# Nanobody design against a RelE/ParE family toxin

The site on this bacterial type II toxin, of the RelE/ParE family, posed a mixed chemical problem. Its helices and neighbouring strand placed hydrophobic side chains among acidic and basic ones, so a binder had to cover nonpolar surface while accommodating both kinds of charge.

Target sequence: MRYDVILRAKARDEAVEAARYIAEHASLEAALRWYEGFEDTVGALSTMPARFSLARENGAVAGCELRQVIFKSHRVIFTICARQVHILHIRHVARAVLEGGDLEL

Starting nanobody: QVQLVESGGGLVQSGDSLRLSCTASGRTSSIDFMGWYRQAPGKRRELVADISRTGIKVYADSVKGRFTISRDNTKDTVYLQMNSLKPEDTAVYYCNAFILRTYRDYWGKGTQVTVSS

A model of the two together, with the target as the first chain:
């Protein structure tokens, strides 16, 4: 593995909340499967993370390149710094695009 | 269902290092995150670092670059290497385990870390 994957505290909270939402509105089994798939998706960013497209939020913070990967109905927003991938946010695809003041870098 | 035992706390000087460890026992196969929180007197308990079963790490901004979390799943043990300690790091450090299936946290008794200037 070439990159260390760091899930920022906000993003970790967002991922747990997404799983909780699925458990409440579908089933516990669906939530656990979603979380497993989320971990697989994020873990895969340890290799060649730059292969994924720029996020819609890219350009919202000067000097910061934001990328995304889509997992199910969620966007995983991340940036690459040295040998680390930082997962900044997990957002449902139906939610509005983040503004610079809303991004936790 | 899960018991956590911390070790490694103590009194050190600013700039020193400490290594905390925490071993889980009981139903450890269901633990999704293990990590560390801390609480200074009069303050809220705050996340320091945690690590998932697959090695995905979380750090508080205040410790990033100074602290390193690691996990040995064969021993159900998590370690916190704390370098370049500051007086602001003085707190009781609690081991935490989180189980997503039940949405529950388990806590250790805590270990005191005191950093003198």
């Amino acid at each position: 593995m070439r990159y260390d994957v760091i899930l920022r505290a906000k993003a970790r909270d967002e991922a747990v909340e997404a799983a909780r939402y699925i458990a409440e509105h579908a089933s516990l089994e669906a939530a656990l499967r979603w979380y497993e798939g989320f971990e697989d998706t994020v873990g895969a960013l340890s290799t060649m993370p730059a292969r994924f497209s720029l996020a819609r939020e890219n350009g919202a913070v000067a000097g910061c390149e934001l990328r995304q990967v889509i997992f199910k109905s969620h966007r995983v927003i991340f940036t690459i710094c040295a040998r680390q991938v930082h997962i900044l946010h997990i957002r449902h695809v139906a939610r509005a695009v983040l503004e610079g003041g809303d991004l936790e870098l | 269902q899960v018991q956590l035992v911390e070790s490694g706390g103590g009194l050190v000087q600013s700039g020193d290092s400490l290594r905390l460890s925490c071993t889980a026992s009981g139903r450890t196969s269901s633990i999704d995150f293990m990590g560390w929180y801390r609480q200074a007197p009069g303050k809220r308990r705050e996340l320091v670092a945690d690590i998932s079963r697959t090695g995905i790490k979380v750090y508080a901004d205040s410790v990033k670059g100074r602290f390193t979390i690691s996990r040995d799943n064969t021993k159900d043990t998590v370690y916190l290497q704390m370098n370049s300690l500051k007086p602001e790091d003085t707190a009781v450090y609690y081991c935490n385990a989180f189980i997503l299936r039940t949405y529950r946290d388990y806590w250790g008794k805590g270990t005191q870390v005191t950093v003198s200037s």

Numbering runs sequentially along each chain, not by an antibody scheme. All structures and binding outcomes here were computed, not measured. Each variant was built on the best design so far, called the reference, and compared with it.

## 1. I56E, K57E and R101F

With I56E, K57E and R101F in place, predicted binding was far worse, and no reliable pose emerged. Binder Ile56 had rested against target Leu7, Glu39 and Val42, binder Lys57 had formed a salt bridge with target Asp4, and binder Arg101 had touched target Leu32. The new glutamates may have been repelled by those acids, although no mutation was isolated.

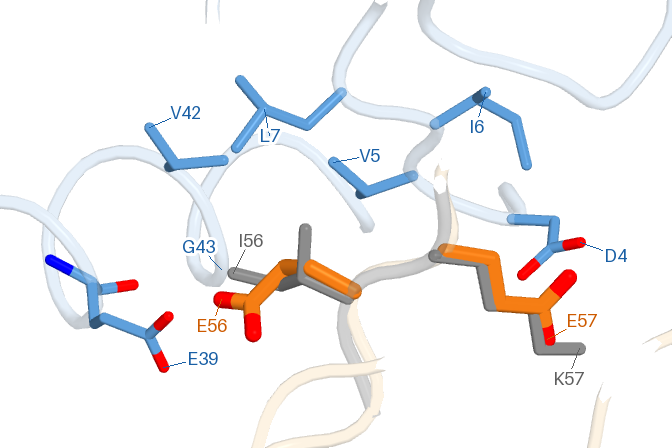
I56E and K57E laid onto the earlier pose near target Asp4, Leu7, Glu39 and Val42, with old side chains gray, new ones orange and target residues blue. Each close-up shows one of several predicted models, with close polar atoms joined by dashes; only those that persist from model to model count as bonds in the text.

## 2. V58I and Y103S

Adopting V58I and Y103S was predicted to leave the reference much the better binder. Binder Val58 had contacted target Leu7, Ala9 and Arg12, while binder Tyr103 had covered target Val16 and Arg20. The variant could not be placed reliably. Losing the ring was a plausible cause, but the bulkier isoleucine could also have contributed.

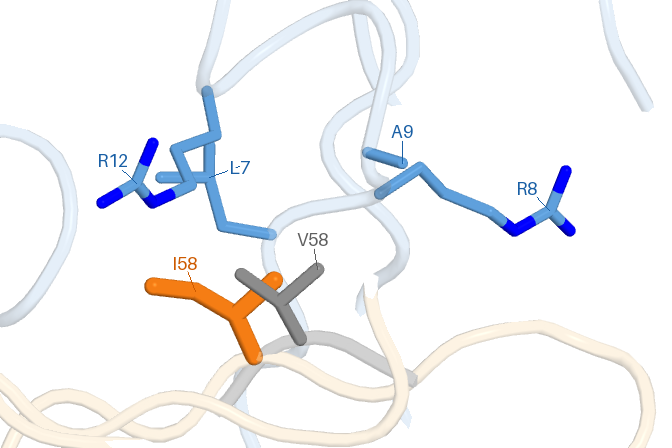
V58I beside target Leu7, Ala9 and Arg12.

## 3. S30D and Y103F

The S30D and Y103F mutant looked like a large improvement in the model and became the reference. Binder Phe103 kept tyrosine's contacts with target Val16 and Arg20 and added Ala19 and Ala23, suggesting that a ring without a hydroxyl suited this patch. Binder position 30 made no steady contact before or after, though an indirect contribution remained possible. Binder Arg101 gained a salt bridge with target Glu29, while Lys57 lost its bridge to target Asp4.

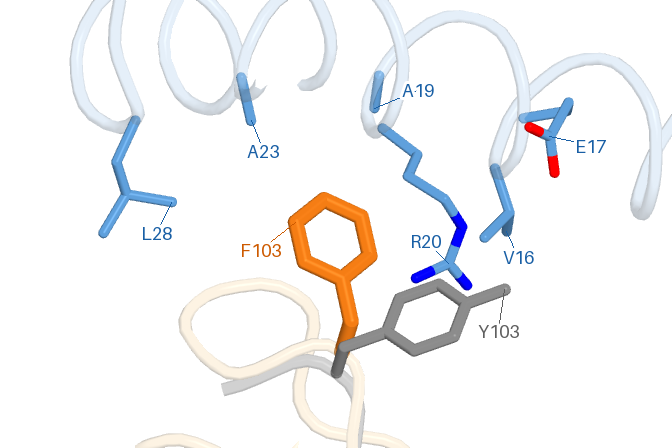
Y103F beside target Val16, Ala19, Arg20 and Ala23.

## 4. F98D and L100Y

With F98D and L100Y, the target was predicted to be engaged far less well, and no dependable pose was found. Binder Phe98 had lain against target Val16, and binder Leu100 against target Leu32 and Tyr35. A carboxylate beside valine or crowding by tyrosine could each have disrupted this hydrophobic contact.

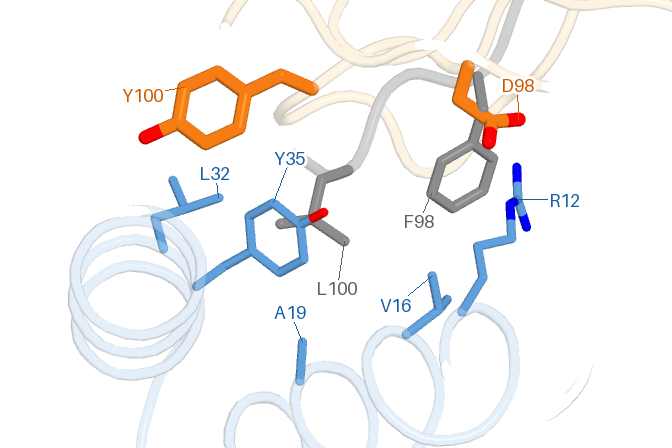
F98D and L100Y laid onto the earlier pose near target Val16, Leu32 and Tyr35.

## 5. F103G

Accepting F103G would have left the reference far ahead in predicted binding. Glycine removed the binder ring that had spanned target Val16, Ala19, Arg20 and Ala23, and the pose became uncertain. This lone mutation suggested that the ring anchored that arrangement, although glycine may also have loosened CDR3.

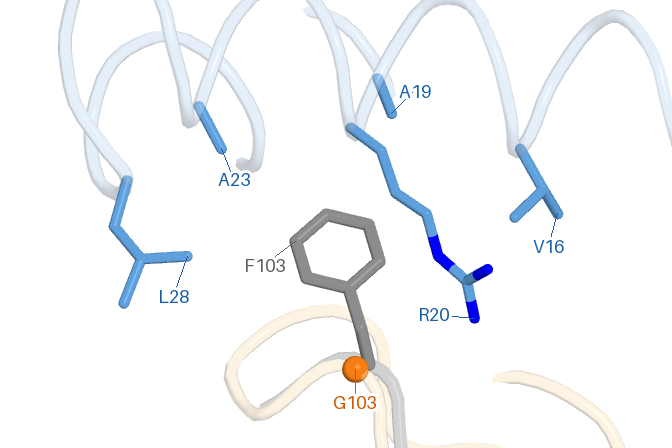
F103G near target Val16, Ala19, Arg20 and Ala23.

## 6. T54N

The T54N mutant looked like an improvement in predicted binding and became the reference. Both threonine and asparagine at this CDR2 position hydrogen-bonded to target Glu39. An amide is a suitable donor for a carboxylate, but the unchanged contact did not explain the gain.

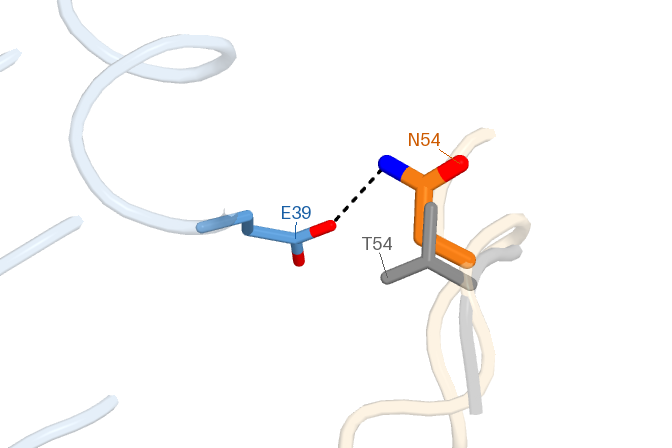
T54N beside target Glu39.

## 7. N54M and V58Q

With N54M and V58Q, modelled binding fell far below that of the reference. Binder Met54 touched target Glu39 but could not replace asparagine's hydrogen bond. Binder Gln58 exchanged valine's contact with target Arg12 for Arg8 and hydrogen-bonded to the target's Ala9 backbone, while binder Phe33 left target Val16. The new bond apparently failed to offset these losses.

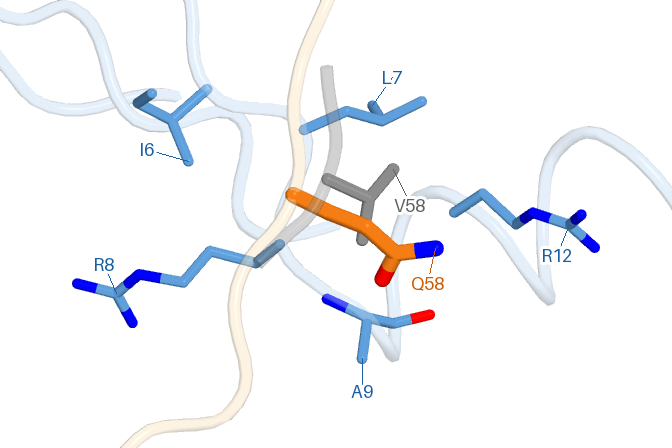
V58Q beside target Leu7, Arg8, Ala9 and Arg12.

## 8. R101L and F103L

Had R101L and F103L gone ahead, the reference would have been by far the stronger predicted binder. Binder Arg101 had touched target Leu32, and binder Phe103 had covered the helix from target Val16 to Ala23. No trustworthy pose remained. Hydrophobicity alone seemed insufficient, though either leucine could have been responsible.

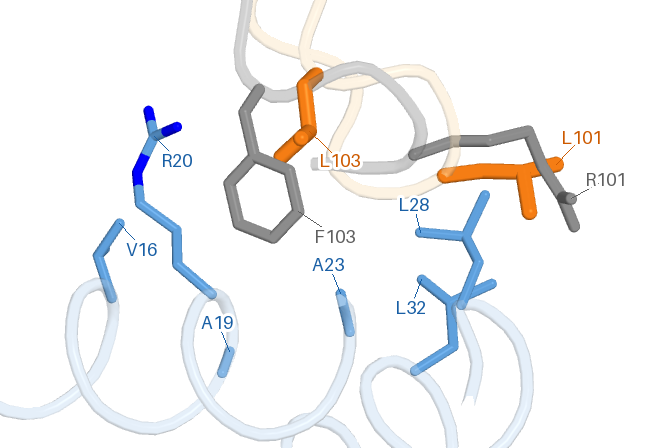
R101L and F103L near target Val16, Arg20, Ala23 and Leu32.

## 9. V58A, R101L and F103M

The V58A, R101L and F103M mutant looked like a step backward in the model. Binder Ala58 lost target Ala9, Leu101 only grazed target Leu28 and Leu32, and Met103 lost target Val16. Binder Ile56 also left target Leu7 and Val42. Thinner packing probably outweighed gains that included backbone hydrogen bonds from binder Tyr59 to target Leu7 and Ala9.

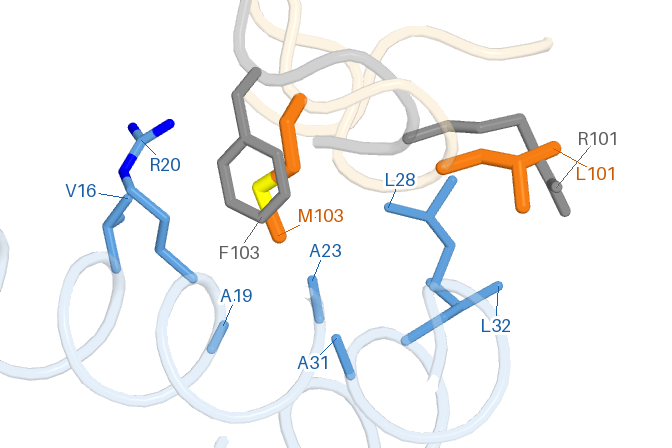
R101L and F103M near target Ala19, Arg20, Ala23 and Leu32.

## 10. F33K, V58L and L100R

With F33K, V58L and L100R, the target was predicted to be engaged better, and this variant became the reference. Binder Arg100 kept leucine's contacts with target Leu32 and Tyr35 and added a salt bridge to Glu39, a plausible source of the gain. Binder Lys33 gave up phenylalanine's contacts with target Arg12, Val16 and Tyr35, and Leu58 retained only target Arg12.

The polar network also changed. Binder Asn54 moved its hydrogen bond from target Glu39 to Asp40, Ser52 lost its bond to target Glu39, and Asp50 lost its salt bridge with target Arg12.

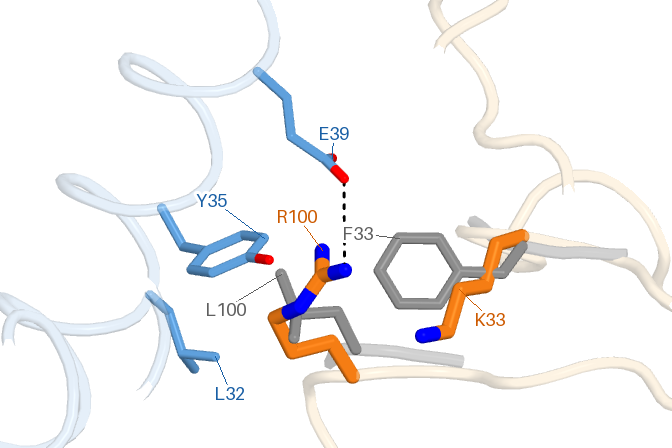
F33K and L100R, with the old binder laid onto the new pose, and target Leu32, Tyr35 and Glu39 drawn.

## 11. G55S and K57A

Taking on G55S and K57A would have left the reference far superior in predicted binding. Binder Gly55 had brushed target Val5. Binder Lys57 had bridged to target Asp4, contacted Ile6 and shared backbone hydrogen bonds with Val5 and Leu7. Neither replacement held a steady contact, and the pose shifted. Alanine can make the same backbone bonds, so losing lysine's side chain or glycine's flexibility may have unseated the pairing.

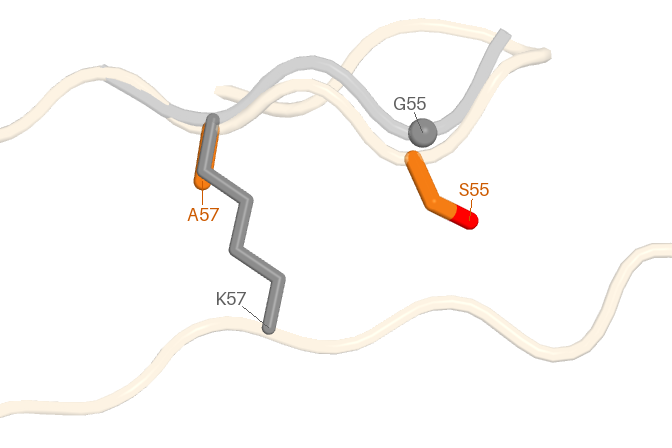
G55S and K57A, with the old binder laid onto the new pose and no target residue close enough to draw.

## 12. R100L

The R100L mutant looked like a large step backward in predicted binding. Binder Leu100 kept target Leu32 and Tyr35 and added Ala19, but lost the salt bridge to Glu39. Binder Asp50 and Ser52 regained their earlier polar bonds without rescuing the result. This isolated reversal suggested that arginine's charge mattered in this background.

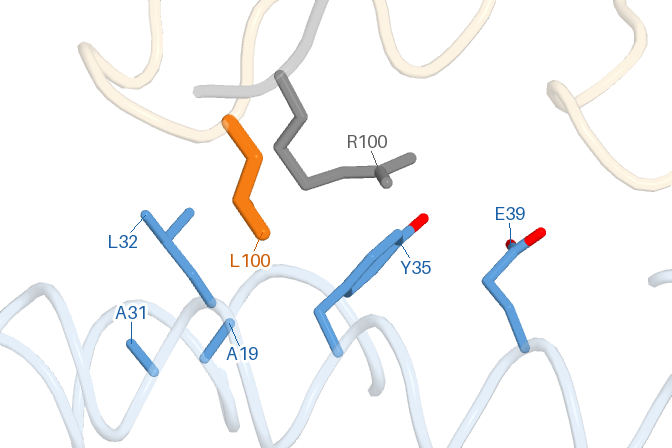
R100L beside target Ala19, Leu32, Tyr35 and Glu39.

## 13. R53Y, N54R and K57W

With R53Y, N54R and K57W, predicted binding was far poorer and the pose was unresolved. Binder Arg53 had just reached target Glu36, Asn54 had hydrogen-bonded to target Asp40, and Lys57 had paired with target Asp4. Arginine might have suited the acids, but so much new bulk in CDR2 may have prevented a fit.

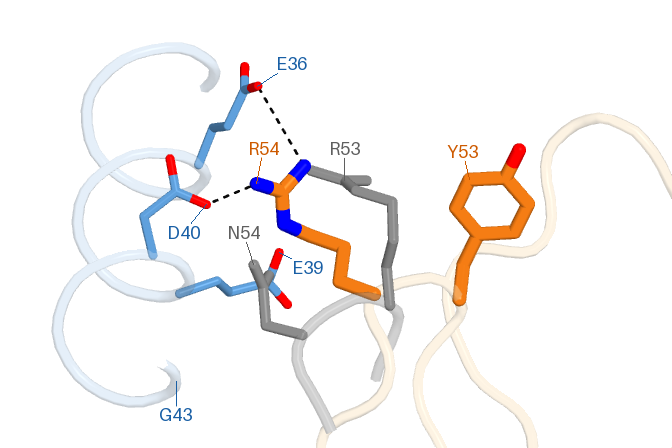
R53Y and N54R near target Glu36, Glu39 and Asp40.

## 14. R100S

If R100S had gone ahead, the reference would have remained the better predicted binder. Binder Ser100 only skimmed target Leu32 and lost both Tyr35 and the Glu39 salt bridge, again pointing to arginine's charge and reach. The contacts did not explain why serine cost less than leucine.

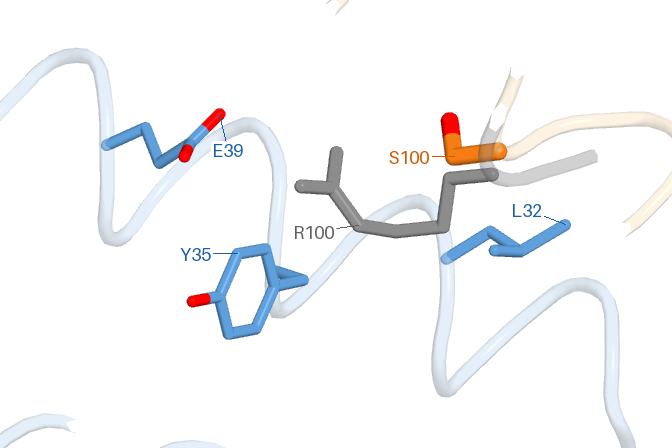
R100S near target Leu32, Tyr35 and Glu39.

## 15. Y59R

The Y59R mutant looked like a major setback in the model, with no credible pose. Binder Tyr59 had rested on Ile6 of the target's strand. A flexible, charged side chain was probably a poor substitute for a ring against that hydrophobic residue.

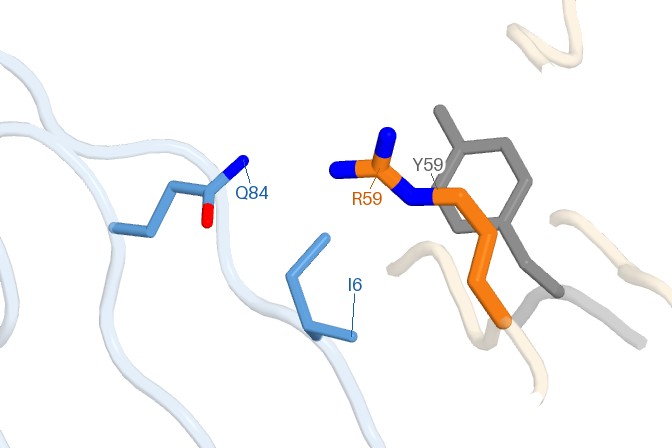
Y59R near target Ile6 and Gln84.

## 16. S52K, I56L and F103Y

With S52K, I56L and F103Y, the target was engaged far worse in the prediction. Binder Lys52 formed a salt bridge with target Glu39, which serine had hardly reached. Binder Tyr103 contacted target Leu32 and hydrogen-bonded to Glu36, whereas phenylalanine had by then only grazed Leu28. However, binder Leu56 lost target Gly43, Asn54 lost target Asp40, and Arg100 lost target Leu32. The new bonds may have come at the expense of the existing fit.

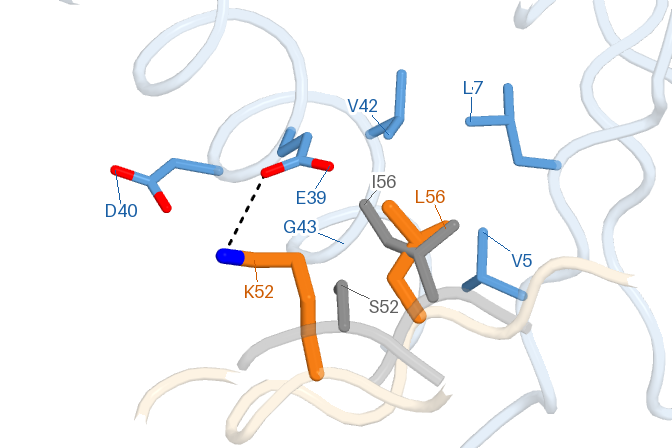
S52K and I56L near target Leu7, Glu39, Val42 and Gly43.

## 17. L58F and R100W

Adopting L58F and R100W would have left the reference ahead in predicted binding. Binder Phe58 added target Arg8 and Ala9 to its Arg12 contact, while Trp100 kept target Leu32 and Tyr35 but lost the Glu39 salt bridge. Binder Ile56 left target Leu7, and Lys33 approached the like charge of target Arg12. These costs apparently outweighed the added packing and the restored bonds of binder Asp50 and Ser52.

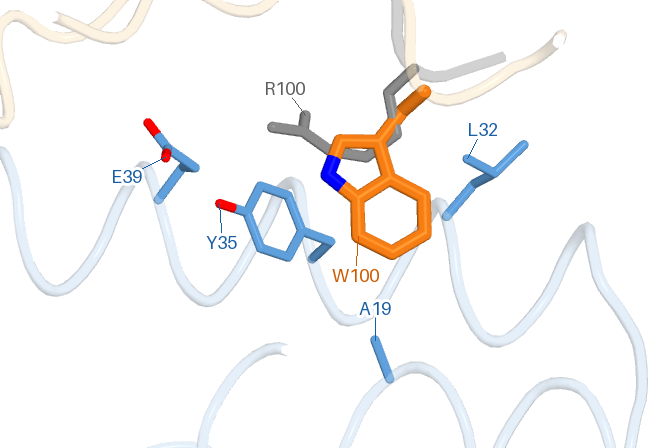
R100W beside target Leu32, Tyr35 and Glu39.

## What the target wanted

Variant 10 was the best overall, carrying S30D, F33K, T54N, V58L, L100R and Y103F. It was predicted, with a confidently modelled interface, to bind far better than the starting nanobody.

Final sequence: QVQLVESGGGLVQSGDSLRLSCTASGRTSDIDKMGWYRQAPGKRRELVADISRNGIKLYADSVKGRFTISRDNTKDTVYLQMNSLKPEDTAVYYCNAFIRRTFRDYWGKGTQVTVSS

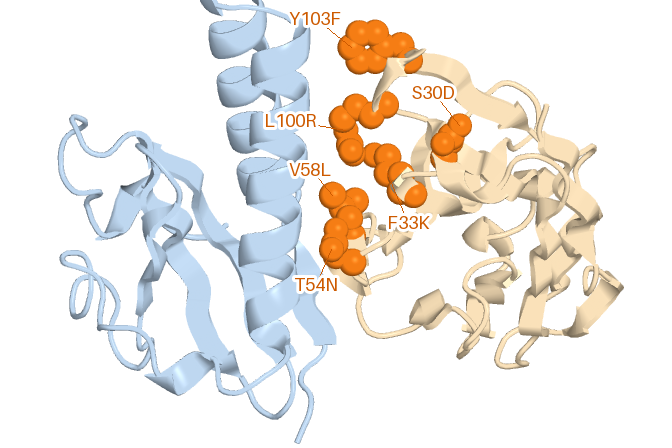
The final complex, with the target pale blue, the binder pale orange and side chains that differ from the start as orange spheres.

The predictions favored a CDR2 fitted closely to the target's strand and helix. Binder Ile56 filled the hydrophobic patch around target Val5, Leu7 and Val42, Lys57 paired with the strand backbone and target Asp4, and Tyr59 covered target Ile6. Binder Asn54 offered a compact hydrogen-bond donor to target Asp40, and Leu58 lay against target Arg12.

In CDR3, they favored arginine at position 100, long enough to contact target Leu32 and Tyr35 while pairing with Glu39, and retained Arg101 against target Leu32. Phenylalanine was preferred at binder position 103, although the evidence came mainly from the earlier arrangement.

The predictions argued against replacing binder Arg100 with a neutral residue, Tyr59 with arginine, or Phe103 with glycine. Acids or extra bulk in CDR2 also fared poorly, though only in combined mutations. Added contacts generally did not help when they displaced established ones.